Changes to a minibinder against a phage Gp138 N-terminal domain-containing protein

The target is a phage protein Gp138 N-terminal domain-containing protein from Paenibacillaceae.

Target sequence: MRTDPAGGLSQLLSSFQDKLLSSLHVGFPCKVIKFDESKLTADVQPLIRTTSGDPAMLQGVPVLGQQWKIDGGTAQVYKPVLRQGDVVFVVCADQEIKNALNGSIASADTGRQHDPNDAVIVGVFGCSLSS

Starting binder: SPEELVERLRDQIMARADAIENLAERRRFIEQFYDLANERPDSPPVRLMKEYLREMIEEVDRQQ

In silico complex, binder last:
Amino acid sequence: MRTDPAGGLSQLLSSFQDKLLSSLHVGFPCKVIKFDESKLTADVQPLIRTTSGDPAMLQGVPVLGQQWKIDGGTAQVYKPVLRQGDVVFVVCADQEIKNALNGSIASADTGRQHDPNDAVIVGVFGCSLSS
Amino acid sequence: SPEELVERLRDQIMARADAIENLAERRRFIEQFYDLANERPDSPPVRLMKEYLREMIEEVDRQQ
């Protein structure tokens, strides 16, 4: 950014850009508070503070599953199982995702980007794996 | 232009603020930008930015 002789506009732009970028959420660890096996969602507590208080709990976060097969075999579905206290990693989508989860090409209802309300759980950290 | 840059910043802040459901948290988010603008020397683009931010805060207050 070029220096502004008055100083005000350049400093405004720089500080606003830094603040806006710092408000984006990409991925972060969470502790599982409650797992809903019927919906395959979890309520989770983010574990990293970005302010002086505890981060807000996220509710109803979808948990990704997997489908695998051995060559020549029948496909197997691996549904997620989470336990209270498991440490998981969440990723926030580029855009709001709820309208696309039925498999249709969709538009977001909101302007959210990289927002914790659009988080998904992508895995369990090894420290939480029982075996 | 300076006015166009300020308007784009206003739009970016408004989009992020609109995604914050908790009105007290939304108000604090907008206030942080107002505070940053207050730290700058007075100038037409800084005054314009503060005016936009004040309007956003007033809108949040009307919803409470």

All structures and binding changes described here are computed predictions, not laboratory measurements.

Round 1. Together, the binder changes L9M, A19Q and R28E seem to help predicted binding. In the first helix, M9 packs on target L13 and F16, as leucine did. Position 19 trades contact with target R112 for G111 and Q113, and its new amide side chain comes with a hydrogen bond to Q113. Position 28, in the second helix, has no steady contact in either form. The bond is a plausible gain, but no change is isolated. This variant becomes the parent, the best design so far, on which further changes are made.

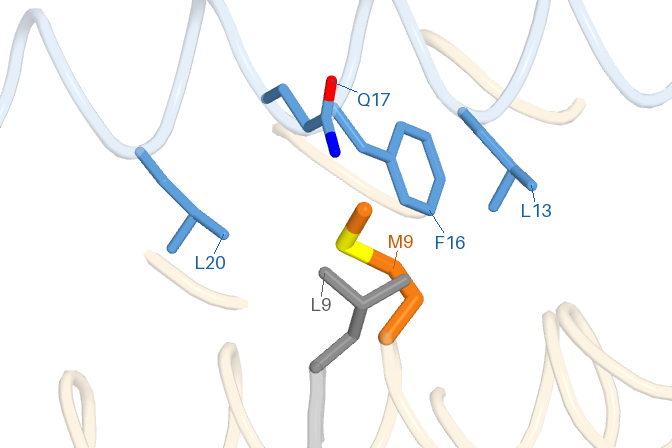
L9M near target L13, F16, Q17 and L20, with the old side chain gray, the new one orange and target residues blue. The close-ups each come from a single predicted structure, whose polar contacts are dashed; some don't hold up in repeat predictions, and the text doesn't count them.

Round 2. The predicted effect of E21F and R40H is an improvement over the parent. In the binder's first loop, E21 only grazes the target, whereas F21 packs on target R112 and forms a backbone hydrogen bond to D115. In the second loop, R40 bonds to target Q11, whereas the shorter H40 bonds to the backbone of G8 and still packs on L12. Binder Q19 also gains a backbone-to-backbone bond with target Q113. Either change could be responsible, and both are kept.

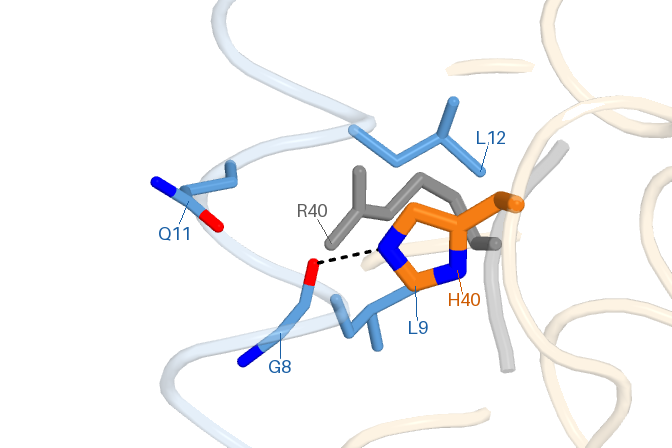
R40H near target G8, L9, Q11 and L12.

Round 3. F21Y is predicted to leave binding essentially unchanged. Tyrosine keeps an aromatic ring on target R112 and adds contact with T110, although the backbone bond to D115 is absent. The hydroxyl brings no evident benefit, and F21 stays.

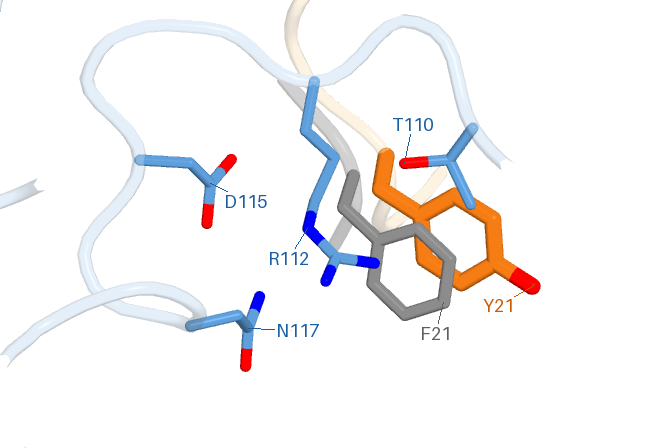
F21Y near target T110, R112, D115 and N117.

Round 4. After Q19D, A37D and H40M, predicted binding is much weaker, and the binder cannot be placed reliably. In the parent, Q19 and H40 bond to target Q113 and G8, while A37 lies at the edge of target L12 and F16. Methionine lacks histidine's polar ring, and a charge at 37 probably suits those nonpolar neighbors poorly, but the blame cannot be assigned. All three are discarded.

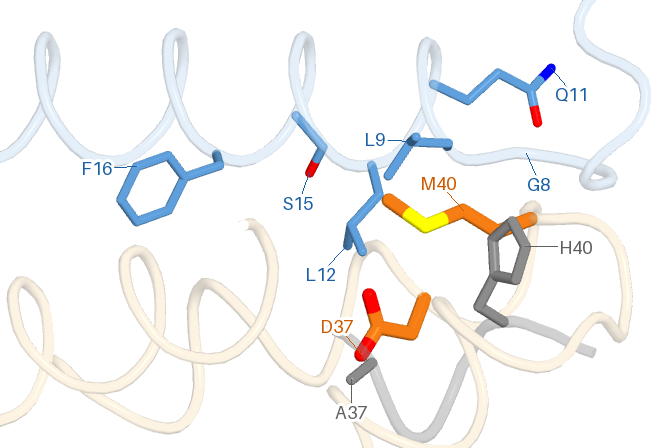
H40M and A37D near target G8, L12, S15 and F16.

Round 5. With E25D, the modelled complex seems about as tightly bound. E25, in the second helix, hydrogen-bonds to target H25, while the shorter aspartate makes no steady contact. That bond appears dispensable, though the parent keeps E25.

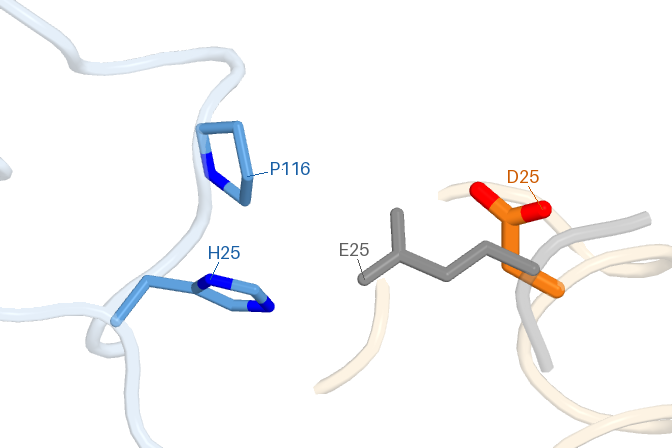
E25D near target H25 and P116.

Round 6. The R16S change seems to hurt predicted binding severely, leaving no dependable binding position. From the first helix, R16 packs on target L20 and L24 and hydrogen-bonds to S23 and to the backbones of S23 and Q113. Serine is presumably too short to link the target's helix and loop in this way. R16 stays.

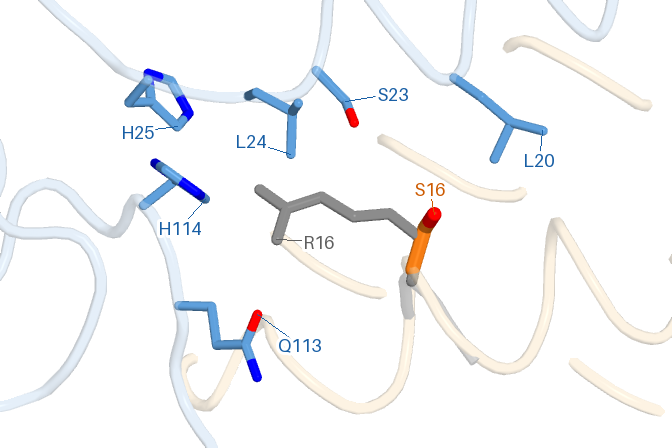
R16S laid onto the parent's pose, near target L20, S23, L24 and Q113.

Round 7. The predicted effect of Q12L is an improvement. This first-helix position only brushes target L20 before and after, so its own contacts do not explain the gain. Binder F29 now packs on target L20, and a nonpolar residue at 12 may favor that arrangement. Q12L is carried forward.

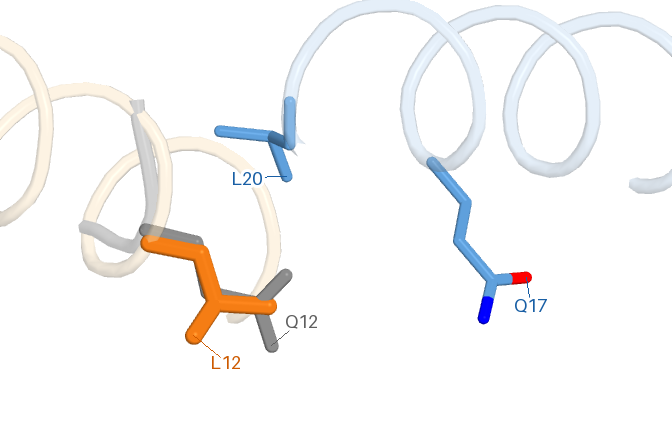
Q12L near target Q17 and L20.

Round 8. F21P is predicted to weaken binding. Proline still touches target R112, but the backbone bond to D115 disappears, as do binder Q19's backbone bond with target Q113 and binder F29's contact with target L20. Tyrosine lost the D115 bond without penalty in round 3, so the missing aromatic ring or proline's constrained backbone is a likelier cause. F21 is retained.

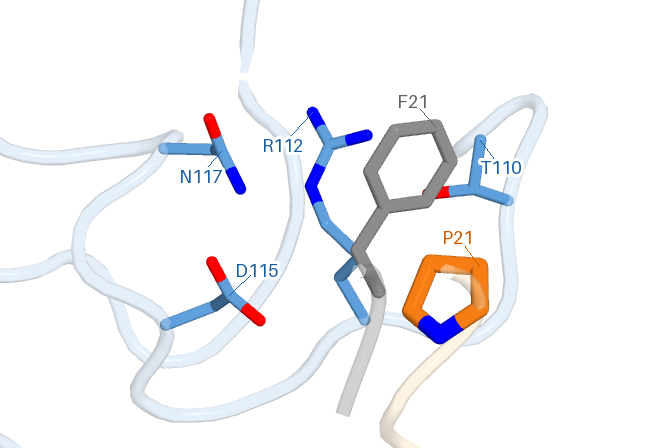
F21P near target T110, R112, D115 and N117.

Round 9. Predicted binding after L36E is weaker. L36, in the second helix, packs on target F16 and K19. Glutamate keeps those contacts and adds packing on L12, a hydrogen bond to S15 and a salt bridge with K19. The cost of partly burying a charge beside target L12 and F16 may outweigh these additions. L36 stays.

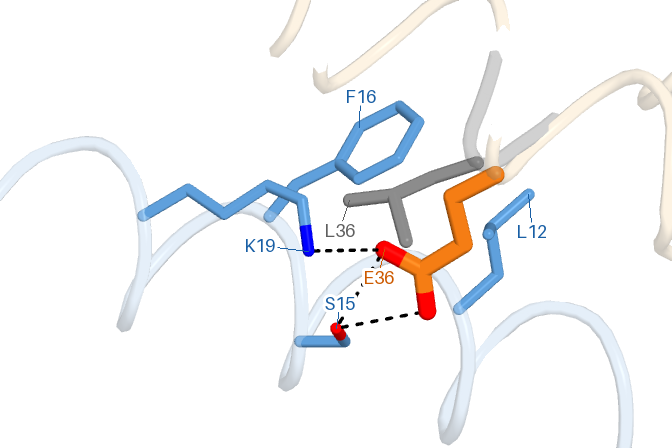
L36E near target L12, S15, F16 and K19.

Round 10. With H40F, the modelled complex seems more loosely bound. Phenylalanine packs on target Q11, L12 and S15, but its side chain cannot replace histidine's hydrogen bond to the G8 backbone. Binder F21 and E25 also lose their bonds to the target. A compact polar ring appears to suit this site better, and H40 remains.

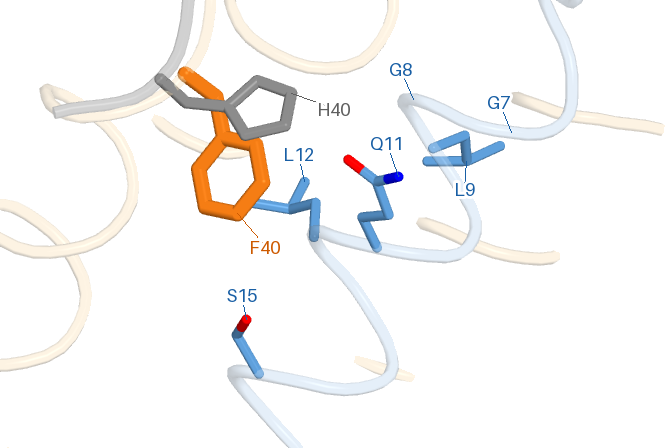
H40F near target G8, Q11, L12 and S15.

Round 11. The F33L change seems to help predicted binding. In the second helix, F33 packs on target F16, K19 and L20, whereas leucine keeps only F16 and K19. The smaller side chain may fit more comfortably, though the contacts alone do not account for the gain. This variant is the new parent.

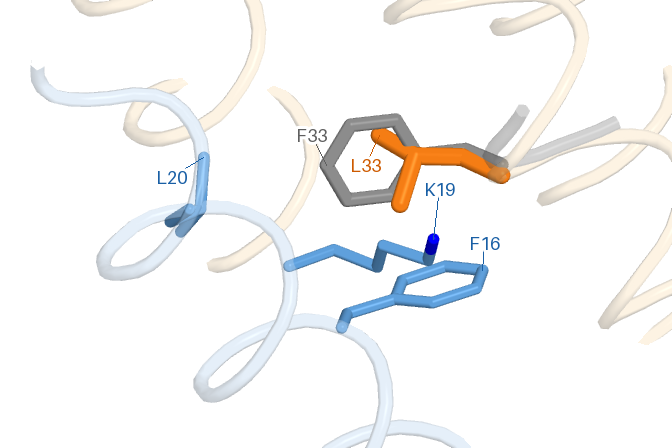
F33L near target F16, K19 and L20.

Round 12. The predicted effect of L5A with I13V is neutral. Both shorten first-helix side chains, reducing packing on target L13 and F16, respectively, to glancing contact. Binder M9 gains contact with target Q17. Some trimming appears tolerable here, but neither change is adopted.

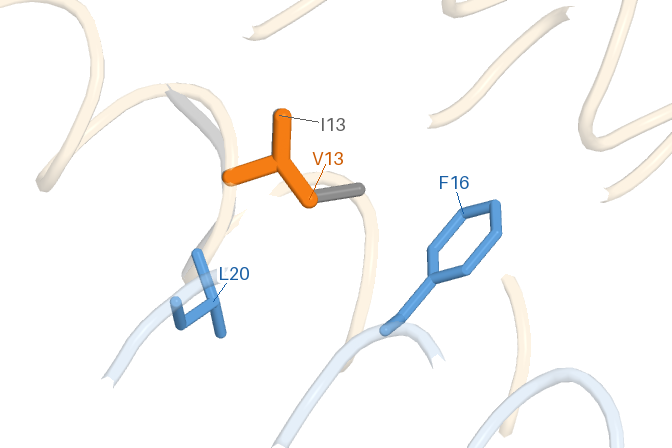
I13V near target F16 and L20.

Round 13. R16K with I20F is predicted to weaken binding greatly, and no reliable complex emerges. Lysine keeps the positive charge but lacks the branched guanidinium group suited to R16's several bonds with target S23 and Q113. Binder I20, in the first loop, only skims target D115, and a bulkier ring there could also contribute. Both changes are dropped.

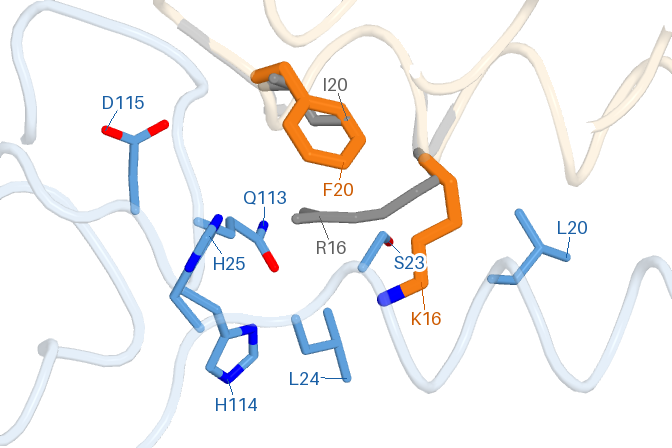
R16K and I20F laid onto the parent's pose, near target S23, L24, Q113 and D115.

Round 14. Predicted binding after R16A is much weaker, again without a trustworthy placement. Alanine favors helices but offers neither arginine's reach toward target L20 and L24 nor its side-chain hydrogen bonds. Together with R16S, this points to the arginine side chain as an anchor, and it stays.

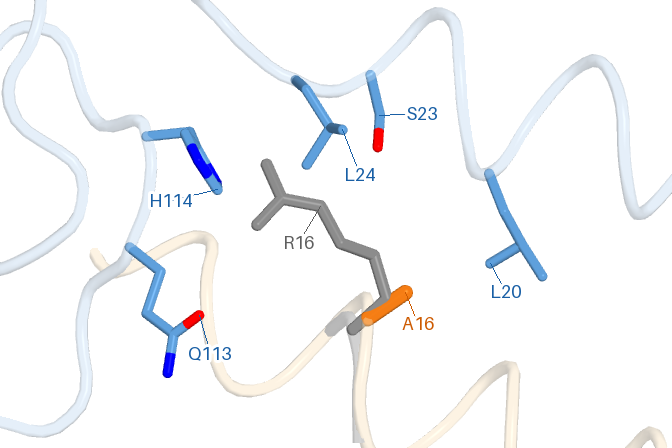
R16A laid onto the parent's pose, near target L20, S23, L24 and Q113.

Round 15. With F21Y, now made on the updated parent, the modelled complex seems just as tightly bound. Both rings pack on target T110 and R112, and both residues make the backbone bond to D115. The two appear interchangeable, and F21 is kept.

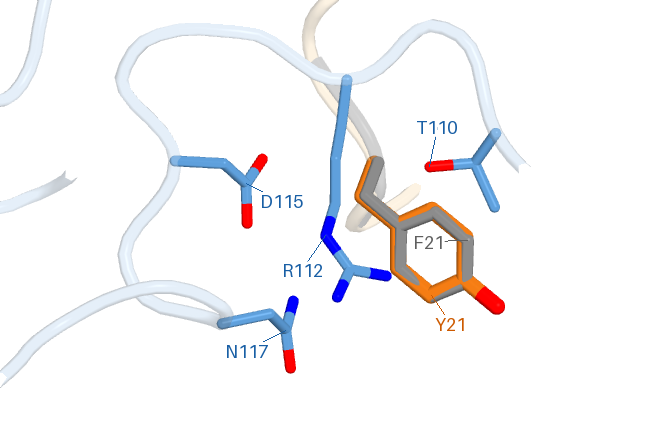
F21Y near target T110, R112, D115 and N117.

Round 16. The P2A change seems to do nothing to predicted binding. At the start of the first helix, either residue only grazes target L9. Binder E25 loses its packing on target H25 at no apparent cost. The parent is unchanged.

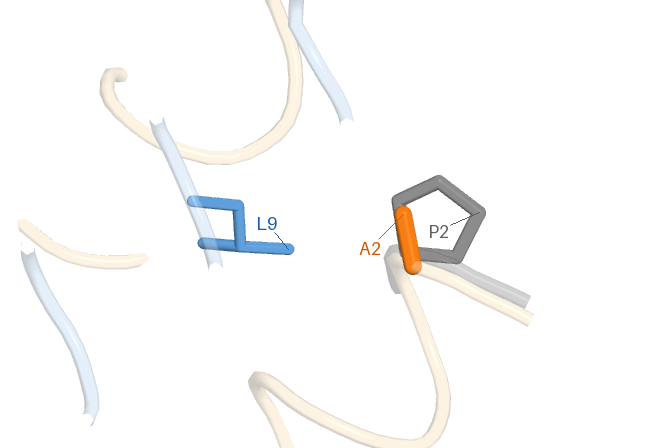
P2A near target L9.

Round 17. The predicted effect of M9L with F21R is a large reduction. L9 keeps contact with target F16 but loses L13. R21 loses target T110 and the D115 bond, and sits against R112, where like charges may repel. The bonds from binder Q19 and H40 to the backbones of target Q113 and G8 also disappear. The two changes cannot be separated, and neither is kept.

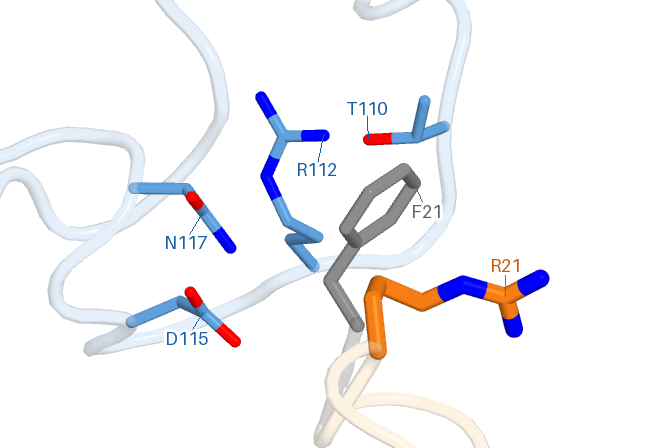
F21R near target T110, R112, D115 and N117.

Round 18. V46T is predicted to leave binding unchanged. This third-helix position has only marginal contact with target L12 in either form, which may explain why a polar residue of similar shape is tolerated. V46 stays.

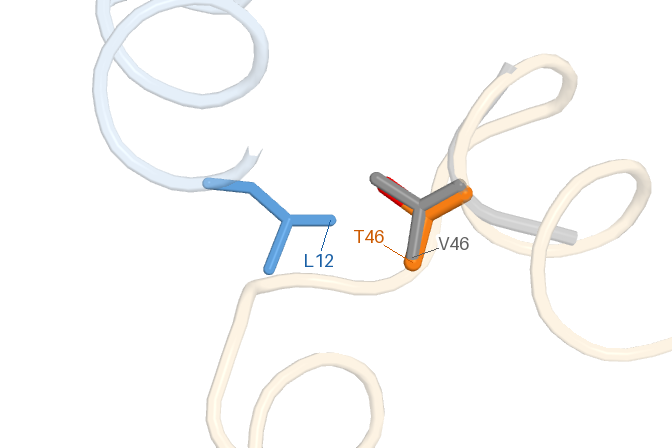
V46T near target L12.

Round 19. Predicted binding after L53I is about the same. Both isomers pack on target F16 from the third helix, so the branching of this nonpolar side chain seems to matter little. L53 stays.

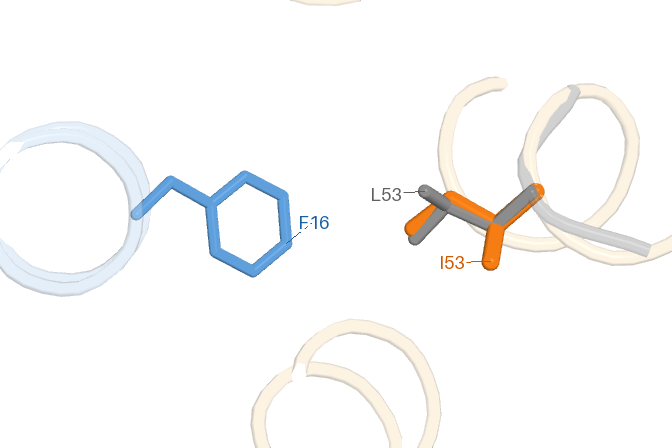
L53I near target F16.

The best design overall is the round 11 variant, which carries L9M, Q12L, A19Q, E21F, R28E, F33L and R40H. It has a confidently modelled interface and is predicted to bind much better than the starting binder.

Final binder: SPEELVERMRDLIMARADQIFNLAERREFIEQLYDLANEHPDSPPVRLMKEYLREMIEEVDRQQ

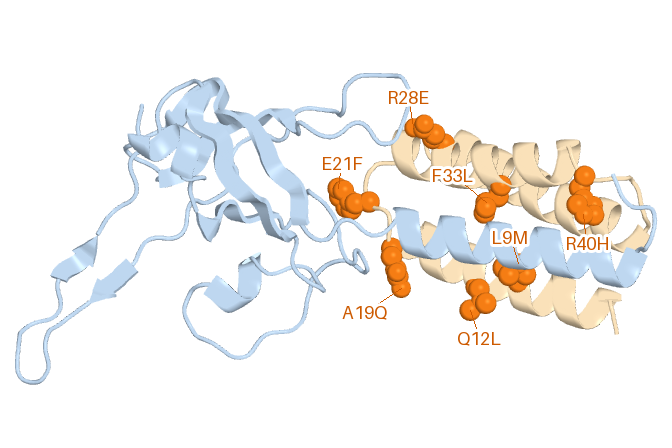
The final complex, with the target pale blue, the binder pale orange and side chains that differ from the start as orange spheres.

The predictions favor a binder that covers the nonpolar face of the target's helix. Binder M9, I13, L33, L36, M49 and L53 surround target F16, while binder F29 covers target L20. These positions suit nonpolar side chains, but larger is not always better: leucine outperforms phenylalanine at 33. Leucine is also preferred to glutamine at 12, despite little direct contact.

Around that patch, the predictions favor arginine at 16 to link target S23 and Q113, an aromatic ring at 21 against target R112, and histidine at 40 to bond to the backbone of target G8. Binder Q19 pairs with target Q113, although its contribution is not isolated. Binder positions 2, 25, 46 and 53 tolerate the modest changes tried, as do 5 and 13 together.

The predictions argue against shortening R16, placing proline at 21 or phenylalanine at 40, and introducing glutamate at 36, even with its salt bridge. Lysine at 16, arginine at 21 and aspartate at 19 or 37 are also suspect, but each appears only in combination with other changes.